Researcher: The target is small ribosomal subunit protein bS6 from Bacillota: MRPYELMYIVRPDIEEEKLTQVIEKFSNLIVKEGGEVTKTDKWGKRKLAYVINDKWSEGFYTLVHFNGQPEVVNELDRVMKLTEDVVRHMITRIEE

The starting antibody Fv, numbered sequentially along each chain, is: VH: QVQLVQSGAEVKKPGASVKVSCKAFGYNSLIIGIHWVRQAPGQGLEWVGWILPFTGLTNYAQKFQGRVTMTRDTSISTAYMELSRLRSDDTAVYYCARMNLAKKYFSIWGQGTMVTVSS VL: DIQMTQSPSSVSASVGDRVTIACRASESIGNNLNWYQQRPGKAPQLLIYAASNLRSGVPSRFSGSGSGTDFTLTINSLQPEDFATYYCQQTDKFTSTFGGGTKLEIK

A model of the two together, with the target as the first chain:
């Protein structure tokens, strides 16, 4: 298993309960695919330097650190692209 | 392995501006967070600020508010720091550094860029 | 901005000595405190992260302790390669500030 860093942004007009569900969805997905979540850090609502999808100038930032195989990363990336509430995401492998 | 390569040394006159680049190379060249730190000759380390290249979010040390602008071009994996209205006490080596966000330390440093401000 | 006060600013010591360097934060930073070593003309190198964790490859004669506002770096049995400048760094969330540095010189 290798360490990864996921940052994703959720649309700013989401309800707090729905935001919690989105965060739990991705943590559960990582575990379902055989990964391990080592940290979840909620940064709250922050500005973006530019408008994303011609709509959003801010959003809820969530940082997730997890361990997994490349298959976890591929499935996470795929599901995040299909999740409308997720405005943007990036998964980076951590080198140590 | 990730490497940060900075632009070359600059000589500027007081009142001018300087823009230093920091390009990420290697296996995982996408960089979530880049910090800028400077060190005047014979002096200590001074944090200037950071940029999150992923979204362009910035945070600057109070001392530099209004004089520093941090930007990026994600298409070439490059971060920039521009410092305006230069004074002689801005003479320093300017470093970019990648933070390990989980463990919160600077894991990778650029080689440094010497900026000299002299009349 | 969180202020980091580092003391002493310099220390003279001999090979084999024990040296202790202190760092104080202006507000609690938990364990978000790192120690760096810097040799002349080089970028700083991480020694200790999260107050007390040695980076892989760092000799065990280095140790860190503390939490909240008061932190120490201890170097047991100084070696010739340890004569350098040492910096503490806070990394609590969205800022990062350094202590003023401690220059460790050969006596």
């Amino acid at each position: 298993m290798r360490p990864y860093e996921l940052m994703y942004i959720v649309r700013p007009d989401i309800e707090e309960e729905k935001l919690t569900q989105v965060i739990e969805k991705f943590s559960n997905l990582i575990v379902k695919e055989g990964g391990e979540v080592t940290k979840t850090d909620k940064w709250g609502k922050r500005k973006l330097a530019y408008v994303i999808n011609d709509k959003w100038s801010e959003g809820f930032y969530t940082l997730v650190h997890f361990n997994g195989q490349p298959e976890v990363v591929n499935e996470l990336d795929r599901v995040m692209k299909l999740t409308e509430d997720v405005v943007r995401h990036m998964i980076t492998r951590i080198e140590e | 392995q990730v490497q940060l390569v900075q632009s070359g040394a600059e000589v500027k006159k007081p009142g001018a501006s300087v823009k230093v680049s920091c390009k990420a190379f290697g296996y995982n060249s996408l960089i979530i967070g880049i910090h800028w730190v400077r060190q005047a000759p014979g002096q200590g380390l001074e944090w200037v600020g950071w940029i999150l290249p992923f979204t362009g979010l910035t945070n600057y040390a109070q001392k530099f508010q209004g004089r520093v602008t941090m930007t990026r071009d994600t298409s070439i994996s490059t971060a920039y720091m521009e410092l305006s209205r230069l004074r002689s006490d801005d003479t320093a080596v300017y470093y970019c550094a990648r933070m390990n966000l989980a463990k919160k330390y600077f894991s990778i440093w650029g080689q440094g860029t010497m900026v000299t401000v002299s009349s | 901005d969180i202020q980091m006060t580092q003391s002493p600013s310099s220390v003279s010591a001999s090979v084999g000595d024990r040296v202790t360097i202190a760092c104080r934060a202006s507000e609690s930073i938990g364990n978000n405190l790192n120690w760096y070593q810097q040799r002349p003309g080089k970028a700083p190198q991480l020694l200790i992260y999260a107050a007390s964790n040695l980076r892989s490859g760092v000799p065990s004669r280095f140790s860190g302790s503390g939490s909240g506002t008061d932190f120490t770096l201890t170097i047991n049995s100084l070696q010739p390669e340890d004569f350098a400048t040492y910096y503490c760094q806070q990394t609590d969330k969205f800022t990062s500030t350094f202590g003023g540095g401690t220059k460790l010189e050969i006596k």

Modeller: All structures and binding effects discussed here are predicted rather than measured.

Researcher: What does VH L30E+F54V do?

Modeller: The mutant is predicted to bind much more weakly than the start, our reference. VH F54, in CDR-H2, rests against the target's strand residues M7, I9, R88, H89 and M90, while VH L30, in CDR-H1, grazes target M90 and T92. The mutant has no reliable pose. Losing the ring could leave a gap, and glutamate may suit this surface poorly, but the effects cannot be separated.

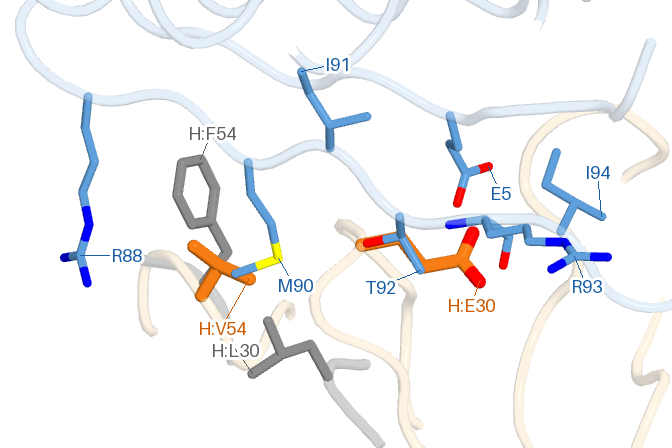
VH L30E+F54V is overlaid on the reference pose near target R88, M90 and T92, with old side chains gray, new ones orange and target residues blue. These views use one predicted model apiece and draw its polar contacts as dashes; the text follows the consensus of the predictions, so the two can differ.

Researcher: And VH F54Y alone?

Modeller: Predicted affinity is far lower, and the antibody cannot be placed with confidence. Tyrosine adds only a hydroxyl, which may be costly to bury near target M7 and I9 without a hydrogen-bond partner.

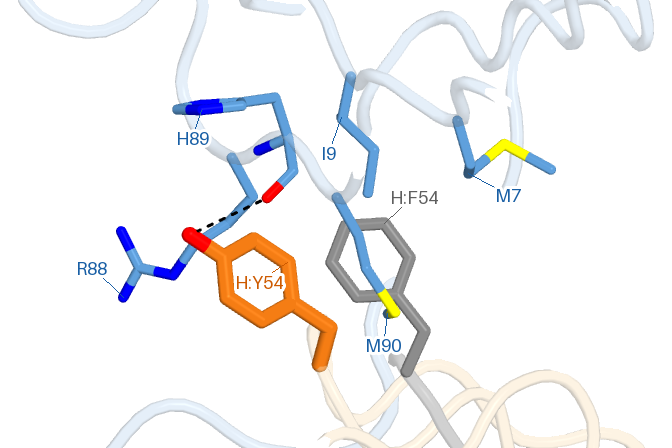
VH F54Y is shown with target M7, I9, R88, H89 and M90.

Researcher: How about VH L101F + VL F94Y?

Modeller: Predicted affinity is about the same, so the reference stays. In CDR-H3, VH 101 keeps target L63 and trades E5 for W43. In CDR-L3, VL 94 keeps target W43, leaves R46, reaches L63 and hydrogen-bonds to D41. These exchanges may simply cancel.

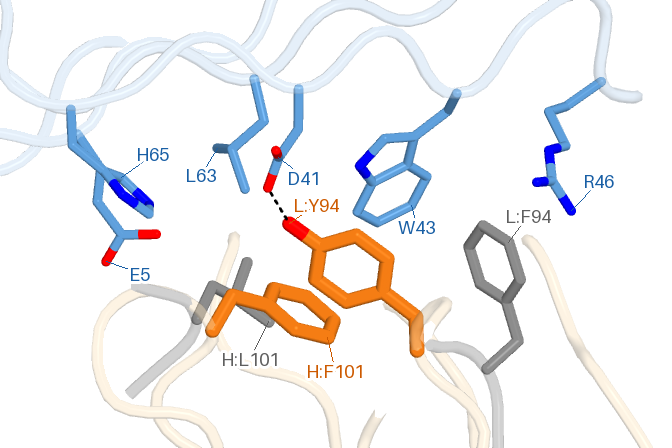
VH L101F + VL F94Y appears with target E5, D41, W43, R46 and L63.

Researcher: What happens with VH L52Y?

Modeller: It is predicted to diminish binding sharply. This CDR-H2 leucine lies against target M7 and Y61. No dependable pose emerges for tyrosine, whose rigid ring may be too bulky there.

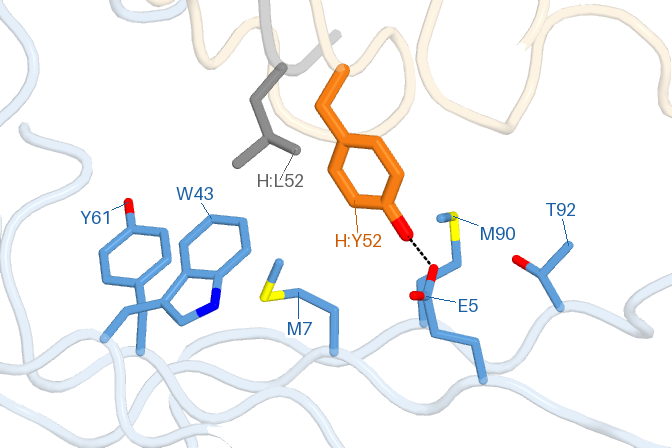
VH L52Y is drawn beside target M7, W43 and Y61.

Researcher: And VH L52D+T55Y?

Modeller: The pair is predicted to destabilize the complex greatly, leaving its geometry uncertain. VH T55, in CDR-H2, touches target I9, L48 and Y61, hydrogen-bonds to Y61, and makes a backbone-to-backbone hydrogen bond with A49. A large ring could disrupt that fit, or aspartate could bury a charge beside target M7.

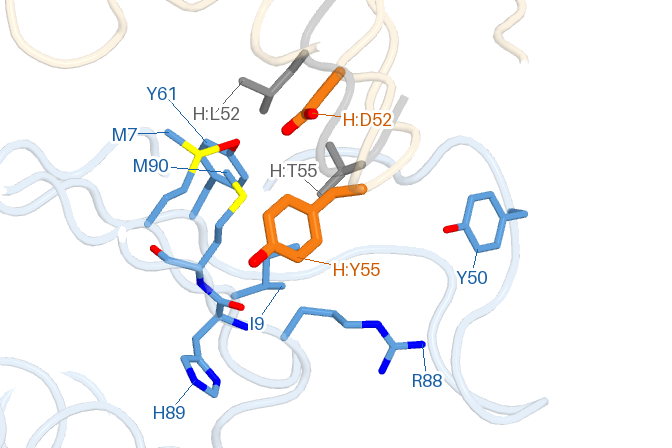
VH L52D+T55Y is shown near target M7, I9, Y50 and Y61.

Researcher: What about VH L57E?

Modeller: This mutant is predicted to bind far more weakly. The CDR-H2 leucine leans on target Y61. The mutant's contacts cannot be assigned reliably, but a carboxylate is probably a poor substitute against an aromatic ring.

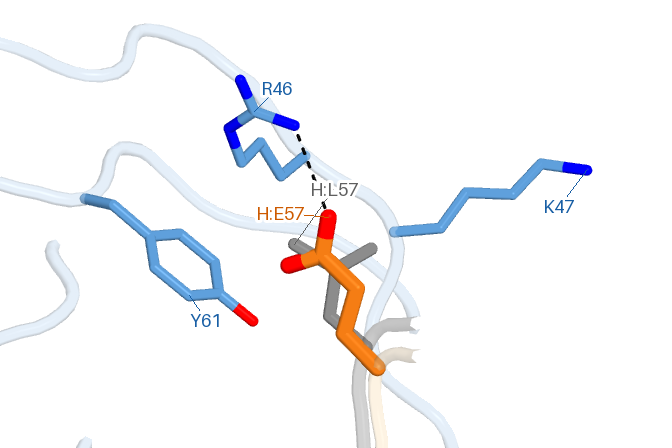
VH L57E appears beside target R46, K47 and Y61.

Researcher: How does VH Y105R fare?

Modeller: Predicted affinity is higher, and it becomes the reference. The CDR-H3 tyrosine only brushes target E96, and the arginine has no lasting contact, so the benefit looks indirect. Salt bridges appear from VH R98 to target E95 and from VL K93 to target D41. VH L57 also gains target W43, while VH L52 loses target M7.

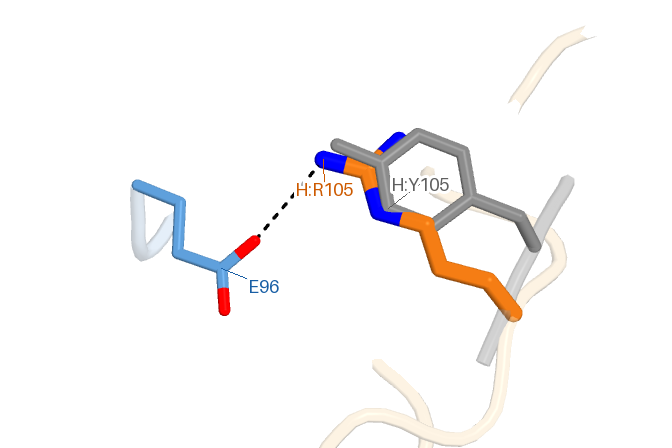
VH Y105R is drawn with target E96.

Researcher: What does VH F54W do?

Modeller: Predicted binding is essentially unchanged, so the reference keeps phenylalanine. Tryptophan covers the same target patch but lacks phenylalanine's backbone hydrogen bond to R88. VH A102 gains target I94, while VH T55 loses target I9 and VH L101 loses target L63. The larger ring seems to fit, at some cost nearby.

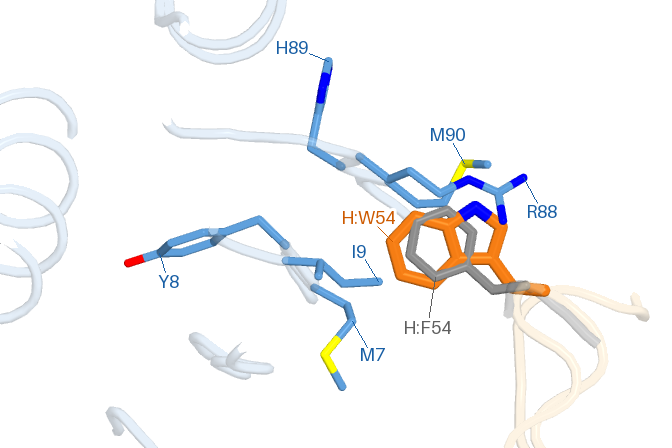
VH F54W is shown among target M7, I9, R88, H89 and M90.

Researcher: And VH F54T?

Modeller: It is predicted to diminish binding severely, with no trustworthy pose. Small, polar threonine probably cannot cover the surface that the ring spans across target M7, I9 and M90.

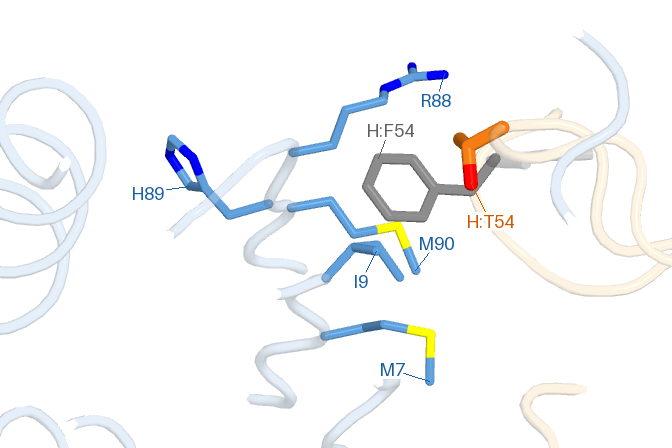
VH F54T is overlaid on the reference pose beside target M7, I9, R88, H89 and M90.

Researcher: What about VH I31L?

Modeller: The mutant is predicted to bind more tightly and is the new reference. The CDR-H1 isoleucine contacts target M90 and T92. Leucine holds neither steadily, but neighbouring VH L30 now settles on target M90. Moving the side-chain branch away from the backbone may let the loop sit better.

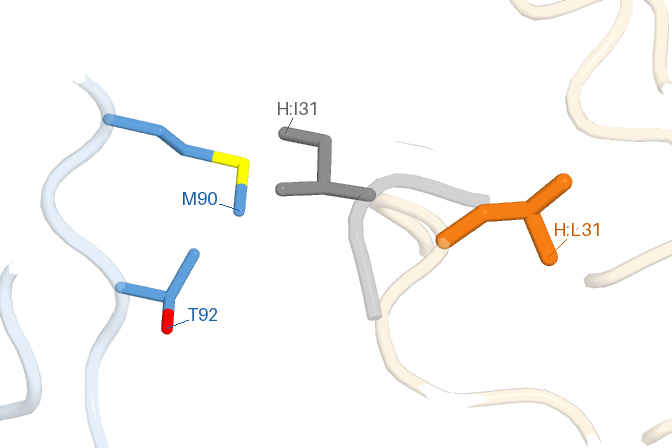
VH I31L appears with target M90 and T92.

Researcher: What does VH F54W do on this reference?

Modeller: Here it is predicted to boost binding, and it is kept. Both rings contact target M7, I9, R88, H89 and M90. VH Y27 gains target E95 and VH L31 gains target E5, although VH L101 and A102 lose backbone hydrogen bonds to that glutamate and VH K103 leaves target I94. This reference already lacks the backbone bond to target R88, so tryptophan may have less to give up. Its value apparently depends on VH I31L.

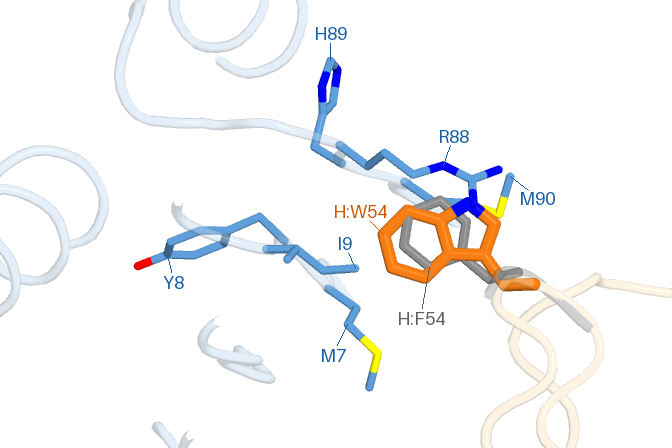
VH F54W is drawn against target M7, I9, R88, H89 and M90.

Researcher: How about VH T55W+L57W?

Modeller: Predicted affinity is much lower. In the reference, VH T55 hydrogen-bonds to target A49 and Y61, and VH L57 nestles against target W43, R46 and Y61. The mutant finds no convincing placement. Crowding is plausible, though either tryptophan could be responsible.

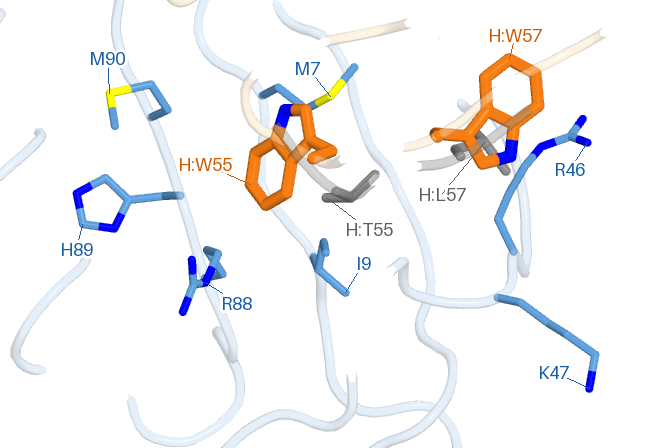
VH T55W+L57W is shown with target M7, I9, R46, K47 and R88.

Researcher: And VH L30I?

Modeller: It is predicted to bind more weakly, so leucine stays. Leucine reaches target M90, whereas isoleucine makes no consistent contact. The two are similarly hydrophobic, which points to shape.

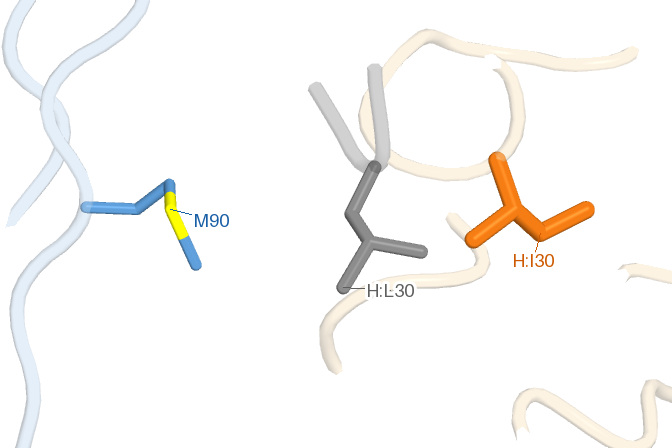
VH L30I appears beside target M90.

Researcher: What happens with VH L57R?

Modeller: The change is predicted to destabilize the complex strongly, and the pose becomes unreliable. Arginine would put a positive charge near target R46, where leucine also contacts W43 and Y61. Since glutamate fares badly too, the likelier cause is lost nonpolar packing, whatever the sign of the charge.

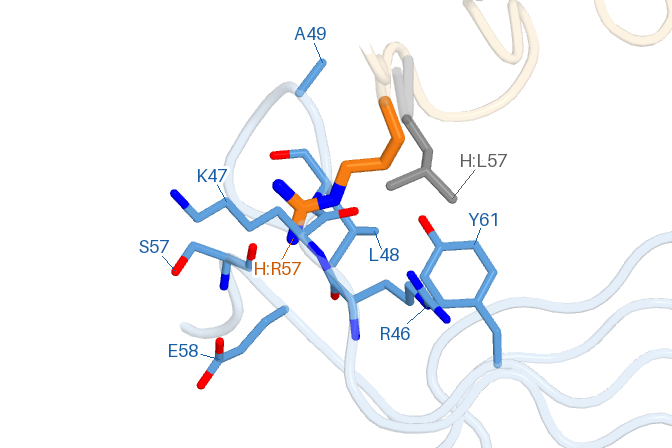
VH L57R is overlaid on the reference pose near target R46, K47, E58 and Y61.

Researcher: And VH L52K?

Modeller: Predicted affinity is far lower, with no well-defined complex. In this reference the leucine again touches target M7, where lysine's charge may be hard to bury. Together with tyrosine's result, this suggests a need for a modest, nonpolar side chain.

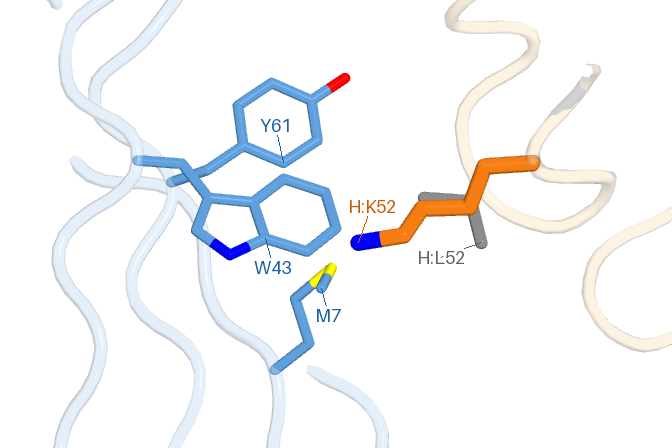
VH L52K is overlaid on the reference pose with target M7, W43 and Y61.

Researcher: What does VH P53M+N100I do?

Modeller: The pair is predicted to stabilize the complex, and both changes join the reference. VH 53, in CDR-H2, has no persistent target contact before or after. VH 100, in CDR-H3, goes from skimming target E5 and I94 to skimming E5 and E95. VH A102 regains its backbone hydrogen bond to target E5, while VH K103 loses a salt bridge to target E96. These contacts do not clearly explain the gain.

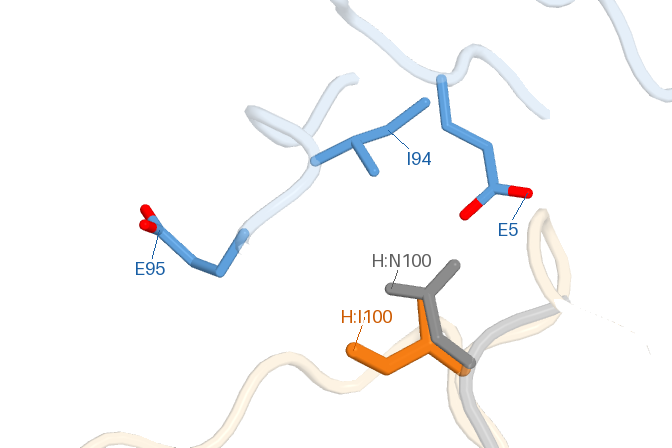
VH N100I is drawn with target E5, I94 and E95.

Researcher: How about VH A102S+K103L?

Modeller: This mutant is predicted to bind more tightly and becomes the reference. In CDR-H3, serine keeps alanine's contact with target H65 and backbone bond to E5, loses I94, and adds a side-chain hydrogen bond to E5. Leucine trades lysine's hydrogen bonds to the backbone of target E95 and E96 for packing against E96. That glutamate also gains a salt bridge with VH R105 and a hydrogen bond with VH S107, while VH I100 meets target I94. The loop may fit the target's C-terminal end better, though neither change can be credited alone.

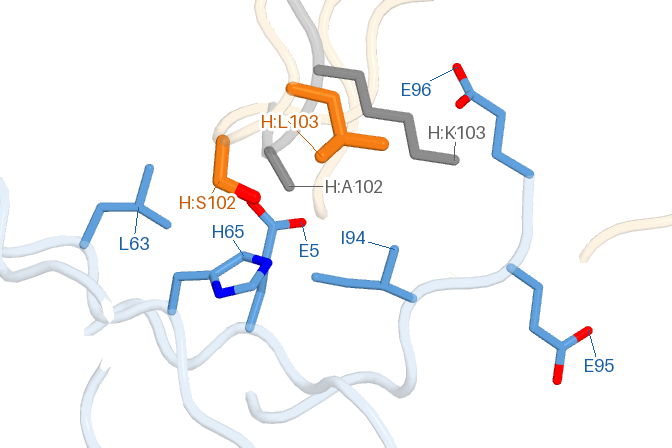
VH A102S+K103L is shown with target E5, H65, I94, E95 and E96.

Researcher: Which design is best overall?

Modeller: The one carrying VH I31L+P53M+F54W+N100I+A102S+K103L+Y105R, which is predicted to bind much more tightly than the start and has a confidently modelled interface. Its sequence is: VH: QVQLVQSGAEVKKPGASVKVSCKAFGYNSLLIGIHWVRQAPGQGLEWVGWILMWTGLTNYAQKFQGRVTMTRDTSISTAYMELSRLRSDDTAVYYCARMILSLKRFSIWGQGTMVTVSS VL: DIQMTQSPSSVSASVGDRVTIACRASESIGNNLNWYQQRPGKAPQLLIYAASNLRSGVPSRFSGSGSGTDFTLTINSLQPEDFATYYCQQTDKFTSTFGGGTKLEIK

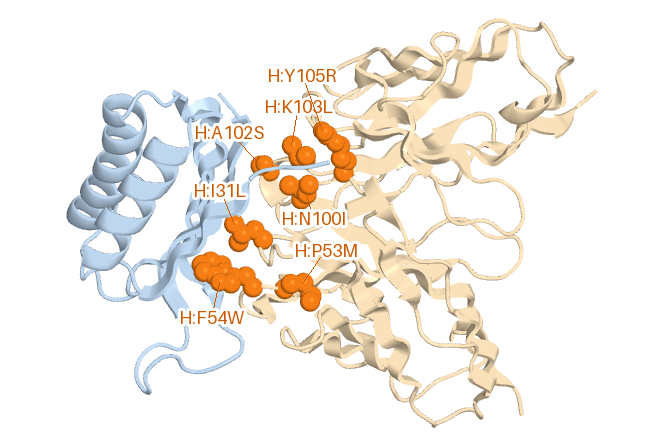
The whole final complex shows the target in pale blue, the binder in pale orange and side chains that differ from the start as orange spheres.

Researcher: What does this target want from a binder?

Modeller: The predictions favor a largely nonpolar CDR-H2 against the target's strands. That means tryptophan or phenylalanine at VH 54 over target M7, I9 and R88 to M90, leucine at VH 52, and leucine at VH 57 against target W43, R46 and Y61. VH T55 adds hydrogen bonds to target A49 and Y61, though no mutant tests it alone.

Around that core, they favor leucines at VH 30 and 31 near target M90, and a CDR-H3 that combines packing by VH I100, L101 and L103 with polar bonds from VH S102 to target E5 and from VH R105 and S107 to target E96. VL K93 pairs with target D41, and VL F94 covers target W43 and R46.

They disfavor charge at VH 52 or 57, tyrosine at VH 52 or 54, a small side chain at VH 54, isoleucine at VH 30, and tryptophans at VH 55 and 57 together.